The target is the HicB-like antitoxin of toxin-antitoxin system domain-containing protein from Bacillota.

Target sequence: MQKLFYPAIFHKAEEGGFWITFPDIPECMTQGDDMQQSYEMAVEALGLALASREEEKQEIPAPSEPCKFKVSDDEFCVVIEFDMLAYKKRTNSKAVKKTLSIPEWLNEEASALGINFSQVLQEALMQKVGIK

Starting nanobody, numbered sequentially along the chain: QVQLQESGGGLVQAGGSLRLSCAASGRIDIIINSGWYRQAPGKERELVATIGITDTTYYADSVRGRFTIARDNAKNTVYLQMNSLNPEDTAVYYCNALARLRDGSYISEYWGQGTQVTVSS

Here is the predicted structure of the unmutated complex.
Amino acid sequence: MQKLFYPAIFHKAEEGGFWITFPDIPECMTQGDDMQQSYEMAVEALGLALASREEEKQEIPAPSEPCKFKVSDDEFCVVIEFDMLAYKKRTNSKAVKKTLSIPEWLNEEASALGINFSQVLQEALMQKVGIK
Amino acid sequence: QVQLQESGGGLVQAGGSLRLSCAASGRIDIIINSGWYRQAPGKERELVATIGITDTTYYADSVRGRFTIARDNAKNTVYLQMNSLNPEDTAVYYCNALARLRDGSYISEYWGQGTQVTVSS
Repeated sequence: MQKLFYPAIFHKAEEGGFWITFPDIPECMTQGDDMQQSYEMAVEALGLALASREEEKQEIPAPSEPCKFKVSDDEFCVVIEFDMLAYKKRTNSKAVKKTLSIPEWLNEEASALGINFSQVLQEALMQKVGIK
Repeated sequence: QVQLQESGGGLVQAGGSLRLSCAASGRIDIIINSGWYRQAPGKERELVATIGITDTTYYADSVRGRFTIARDNAKNTVYLQMNSLNPEDTAVYYCNALARLRDGSYISEYWGQGTQVTVSS
């Protein structure tokens, strides 16, 4: 199960912006001051709630179908993607320095092209270990 | 205005049970989420249990299997049944709700004043 898509309900808040709830994940609640921040907060809150459940060995609920939720005029449903592996890579990716040697000609050619050595190395390593 | 009033707290011996109630008063259209939080002296307030609009529940690890959250929508009341209590459950318990008033179109968060639960050895 690589990616899950959870419905979130955006509720207009009295103070402006939105409160965000997830019908499948009742502990997952957040708010934002406008649409952009509210979306960003919803994505973060979903990741934290699901990662916490996994860490505590709790069930990860199956997502509900978004069209089955009745919303008022001041509410709307937003489907939010979650990928546990991507979340773990992003939140548990402490950088480690490695001293490496490459041929001088290769260093000069790659530098001239503006290649990000760390990024290329990480991508190649991820592929070799079987991670996208 | 919505007011949340907790009741059912008190002193109980370890291994005992208590049932907390949180009654919401006011011209409430709908309660989206309800929950119980607790705060022991010197600690941050922590989530104990929540129940969402579809009756989906969540419990903190420390209370799972011992506590049960339930609600009665006709009375706008949420309950926390607390079984097998131990001294580490000693705290002030707060009711929380995310709700909309009948005359409003906006959602607001409401908190109760808290009820003390003390579990003796």

Every structure and outcome here is a model's prediction rather than an experimental result.

## Design 1: I53E+T54I

Q: What's the predicted effect of the nanobody mutations I53E+T54I on binding?

A: Positive. In CDR2, I53 has no stable contact, whereas E53 hydrogen-bonds to target T21. Position 54 trades a hydrogen bond to the backbone of target P23 for packing against that proline, and still touches target F69. Isoleucine plausibly suits these nonpolar rings, though either mutation could explain the gain. This design becomes the template, the best so far and the base for further mutations.

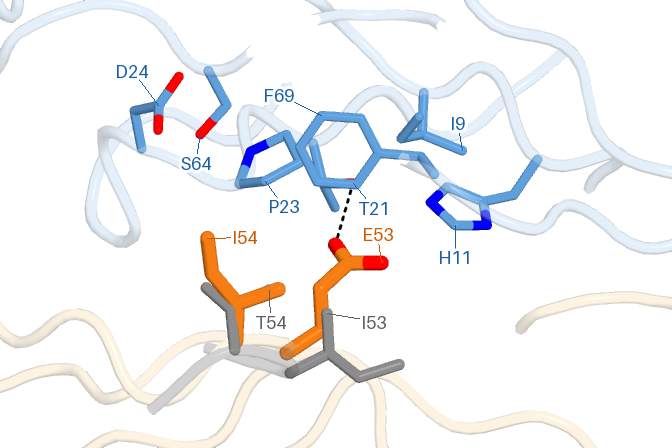
I53E+T54I near target T21, P23 and F69, with old side chains gray, new ones orange and target residues blue. Only one of the repeated predictions is pictured each time, with dashes for its possible hydrogen bonds; the text follows the consensus of the predictions, so the two can differ.

## Design 2: I32N+Y106F

Q: What's the computed binding verdict on I32N+Y106F?

A: Indifferent: no real change, so the template stays. In CDR1, I32 rests against target H11, which N32 only grazes. In CDR3, F106 keeps tyrosine's contacts with target K12, A13 and E14 but loses D74, suggesting that the hydroxyl is dispensable.

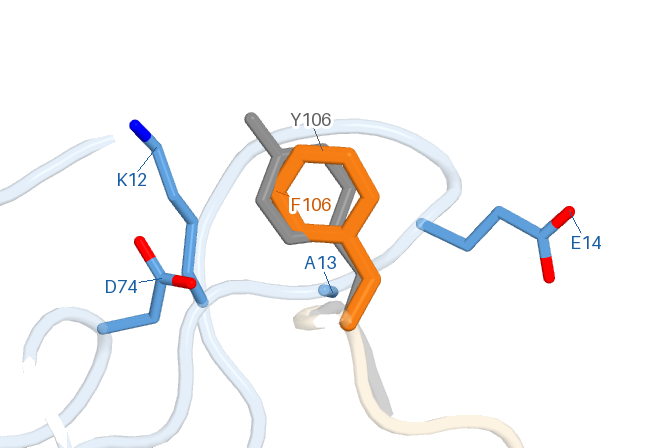
Y106F beside target K12, A13, E14 and D74.

## Design 3: T56I+T57W

Q: Up, down or flat: where does T56I+T57W send predicted binding?

A: Down, sharply, and the template stands. In CDR2, T56 hydrogen-bonds to the backbone of target P23 and lies against D24 and P26, while T57 only skims the target. The variant cannot be placed reliably, so the lost hydroxyl and tryptophan's bulk are only suspects.

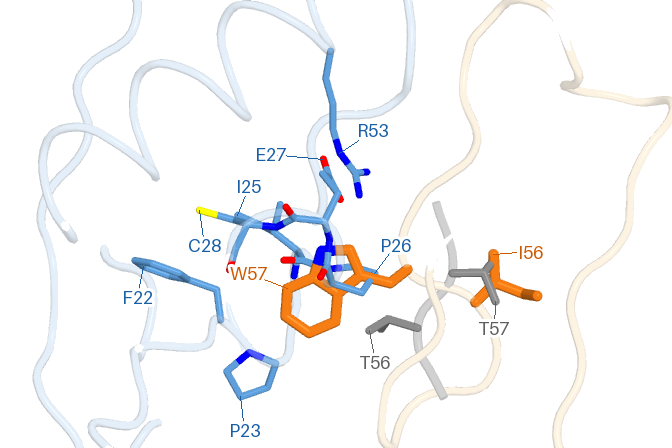
T56I+T57W laid onto the template's pose, near target P23, P26 and R53.

## Design 4: G52R+E53S

Q: Is G52R+E53S expected to make the binder stickier?

A: No, it is predicted to be far less sticky, and is dropped. No dependable binding arrangement emerges. CDR2's G52 sits just within reach of target P26, where arginine may not fit, and serine may be too short to replace E53's bond to target T21.

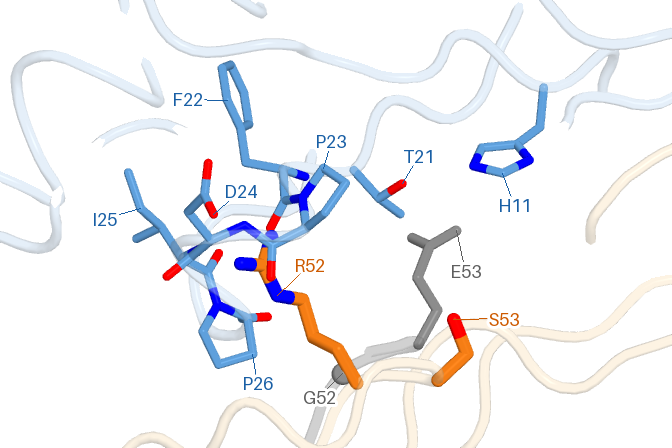
G52R+E53S laid onto the template's pose, near target T21, P23 and P26.

## Design 5: N33Y+E109I

Q: What's the modelled effect of N33Y+E109I on binding?

A: Negative, strongly, so neither mutation is kept. In the template, CDR1's N33 hydrogen-bonds to the backbone of target P26 and touches M29, while CDR3's E109 leans on target W19. Tyrosine may be too large to preserve that bond, but the variant's placement is too uncertain to tell.

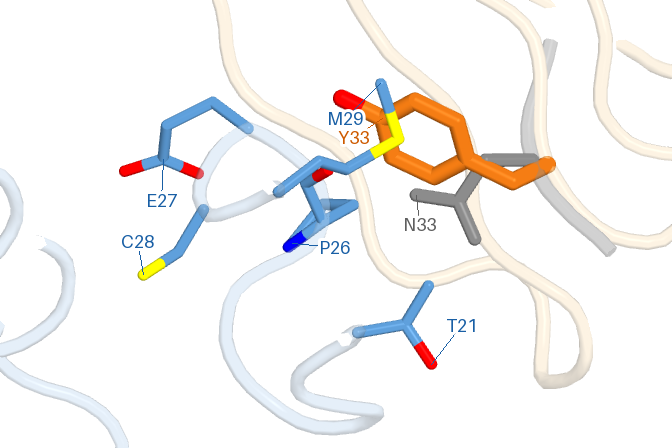
N33Y laid onto the template's pose, near target T21, P26 and M29.

## Design 6: G104T+I107A

Q: What verdict do the predictions give G104T+I107A?

A: Favorable: stronger predicted binding, making this CDR3 pair part of the template. A107 gives up isoleucine's packing against target H11 and W19 but retains the backbone-to-backbone hydrogen bonds with K12 and E14. T104 brushes target D74, where glycine has no lasting contact. Elsewhere, binder L98 gains packing with target M29, and binder R100 with target E75, so perhaps the loop settles better.

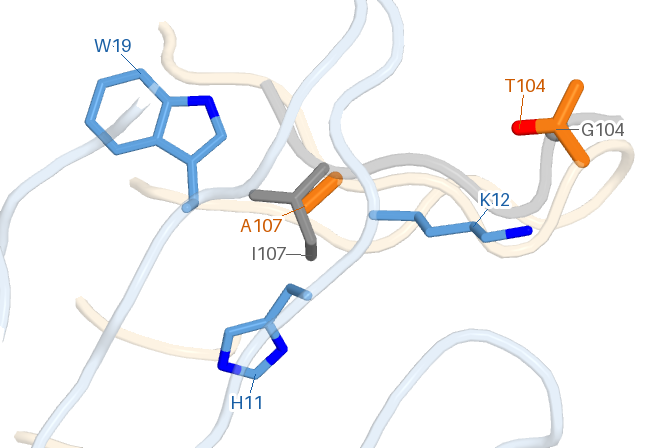
G104T+I107A near target H11, K12 and W19, with the old binder laid onto the new pose.

## Design 7: I32V+Y106R

Q: Is computed binding up, down or flat with I32V+Y106R?

A: Flat, leaving the template unchanged. V32 meets target H11 as isoleucine does. R106 keeps tyrosine's packing along target K12, A13 and E14 and forms a salt bridge with D74, but brings its positive charge close to K12. Attraction and repulsion may cancel.

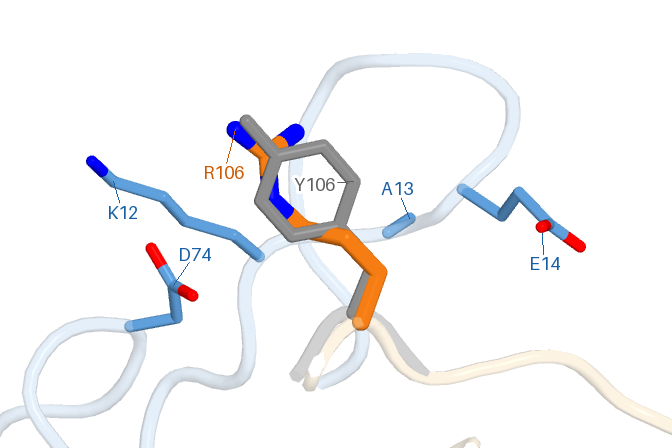
Y106R beside target K12, A13, E14 and D74.

## Design 8: Y106R+A107V

Q: Should we expect a stickier binder from Y106R+A107V?

A: No, predicted binding is about the same, and the template holds. V107 keeps the backbone bonds and restores packing with target H11 and W19, without evident net benefit. R106 sits near the like charge of target K12 and lacks tyrosine's contacts with A13 and D74.

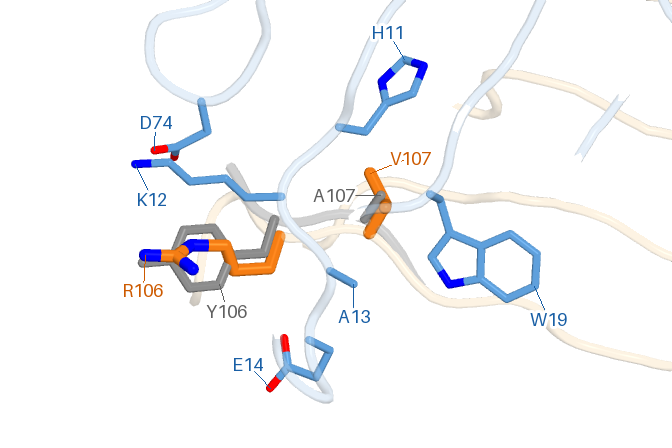
Y106R+A107V among target H11, K12, E14 and W19.

## Design 9: S105G+Y106R

Q: What verdict describes the predicted effect of S105G+Y106R on binding?

A: Positive. Both mutations join the template. G105, like serine, hardly meets the target. R106 lies along target K12, A13 and E14, still near K12's charge and without tyrosine's D74 contact. The gains lie nearby: binder L101 and T104 now pack against target E14, and T104 hydrogen-bonds to it. Glycine may let CDR3 adjust, although its effect is not isolated.

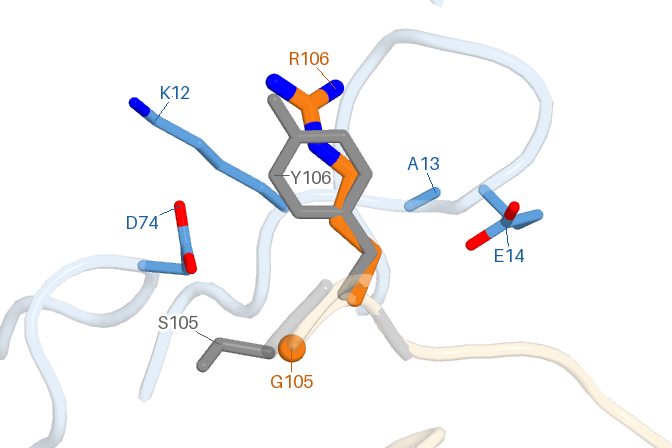
S105G+Y106R beside target K12, A13, E14 and D74.

## Design 10: I32E+L98V

Q: What's the modelled verdict on I32E+L98V?

A: Unfavorable: much weaker predicted binding, so the pair is discarded. V98 retains leucine's partners, target W19 and M29, but E32 nearly loses target H11. Although CDR2 picks up other contacts, the hydrogen bonds from binder E53 to target T21 and binder T56 to target P23 disappear. Either the new charge or the shorter side chain may shift how the nanobody sits.

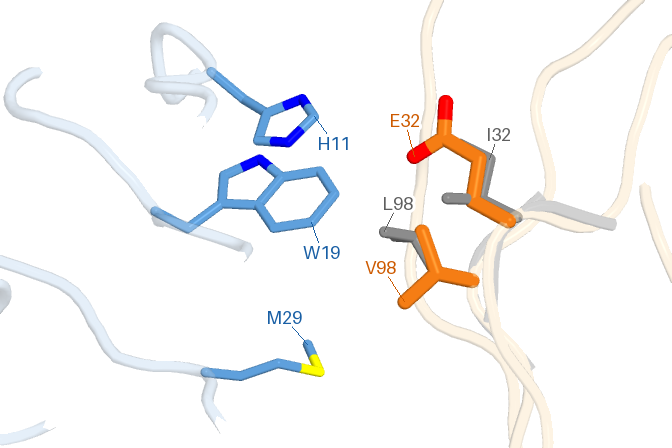
I32E+L98V near target H11, W19 and M29, with the old binder laid onto the new pose.

## Design 11: I32F+T50S

Q: Up, down or flat: how does I32F+T50S affect predicted binding?

A: Down, and the template remains. F32 keeps target H11 and also reaches E75. In CDR2, S50 still touches target P26 but loses threonine's packing with E27 and its hydrogen bond to that residue's backbone. Framework R64 also loses its hydrogen bond to target Q58. These losses may outweigh the ring's added contact.

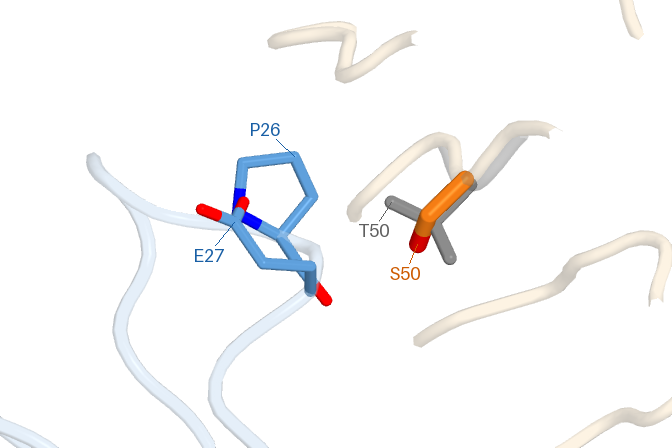
T50S beside target P26 and E27.

## Design 12: E53Y+E109L

Q: Is E53Y+E109L predicted to make the binder stickier?

A: No, it is expected to be much less sticky, and is set aside. The template's E53 bonds to target T21, and its E109 touches target W19. A bulky ring may disrupt the T21 bond, but there is no trustworthy structure of the variant complex to check.

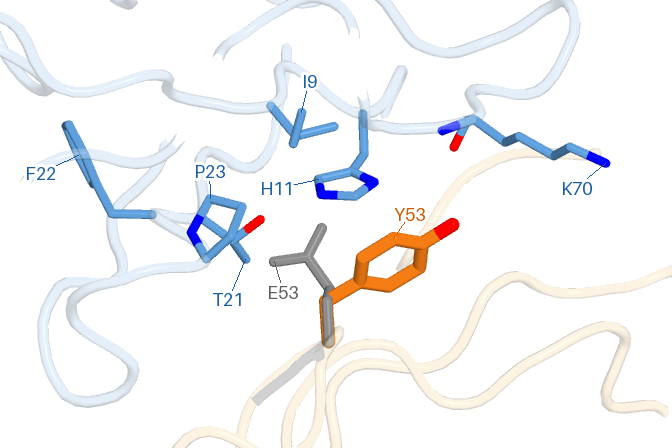
E53Y laid onto the template's pose, near target H11, T21 and P23.

## Design 13: I32Y+T57R

Q: How does I32Y+T57R affect computed binding?

A: Negatively, so the template is retained. Y32 keeps target H11 and adds packing and a hydrogen bond with E75. R57, like threonine, makes only glancing contact, now also with target R53. The contacts do not explain the decline: an extra hydrogen bond is no guarantee of improvement.

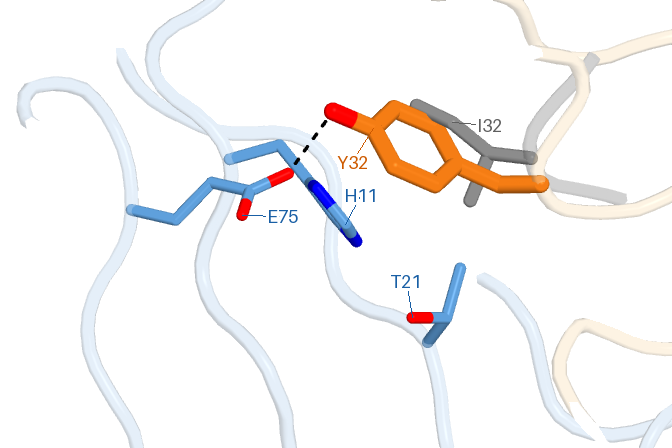
I32Y beside target H11, T21 and E75.

## Design 14: T56V+L98D

Q: What's the predicted binding verdict on T56V+L98D?

A: Unfavorable: far weaker, and neither mutation carries forward. The variant has no reliable placement, but chemistry suggests possible causes. Valine matches T56's shape without the hydroxyl that bonds to the backbone of target P23. Aspartate puts a charge where binder L98 meets the target's nonpolar W19 and M29.

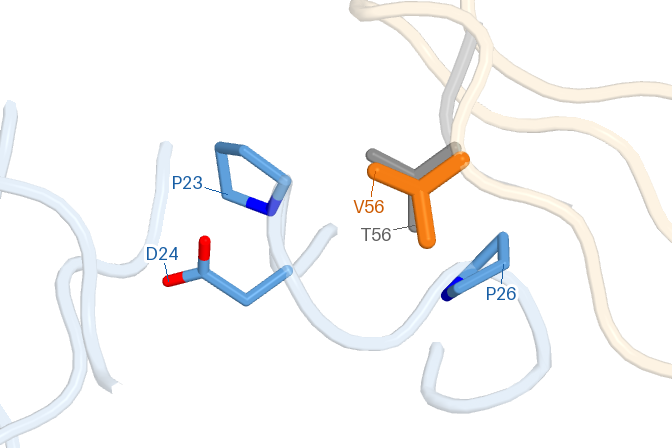
T56V beside target P23, D24 and P26.

## Design 15: Y58F+E109N

Q: Does modelled binding go up, go down or stay flat with Y58F+E109N?

A: It stays flat, and the template is unchanged. In CDR2, F58 loses tyrosine's hydrogen bonds to target E56 and Q58 yet still packs against target E27, R53 and Q58, suggesting that the ring matters more than the hydroxyl. N109 touches target W19 as glutamate does, so the charge seems unnecessary.

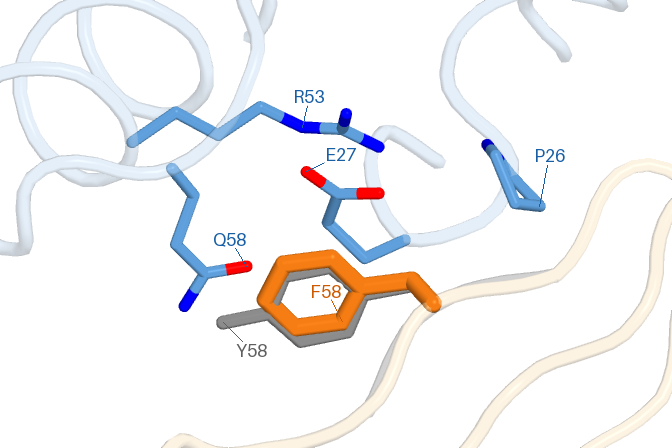
Y58F near target E27, R53 and Q58, with the old binder laid onto the new pose.

## What the predictions favor

Design 9 is the best overall. It carries I53E+T54I+G104T+S105G+Y106R+I107A and is predicted to bind far better than the starting nanobody.

Final sequence: QVQLQESGGGLVQAGGSLRLSCAASGRIDIIINSGWYRQAPGKERELVATIGEIDTTYYADSVRGRFTIARDNAKNTVYLQMNSLNPEDTAVYYCNALARLRDTGRASEYWGQGTQVTVSS

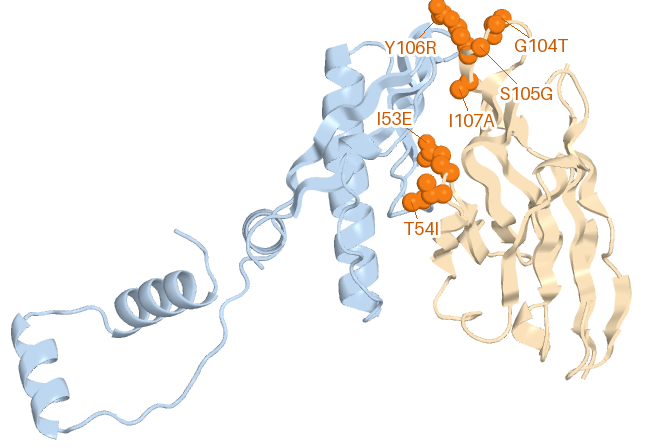
The final complex, with the target pale blue, the binder pale orange and side chains that differ from the start as orange spheres.

Because mutations come in pairs, preferences at single positions are inferences. Along target T21 to E27, the predictions favor hydrogen-bonding side chains: the binder's N33, T50, E53 and T56. Around them, they favor aliphatic packing from binder position 32 against target H11, 54 against P23 and F69, and 98 against W19 and M29, plus an aromatic ring at 58.

In CDR3, they favor backbone pairing with target K12 and E14, for which alanine at 107 suffices, alongside threonine at 104 and glycine at 105. Position 106 accepts an aromatic ring or arginine, and 109 accepts glutamate or asparagine.

The predictions disfavor designs that remove the hydroxyl at binder position 56, trim T50, put acidic residues at 32 or 98, make 109 hydrophobic, or add bulky side chains at 32, 33, 52, 53 or 57.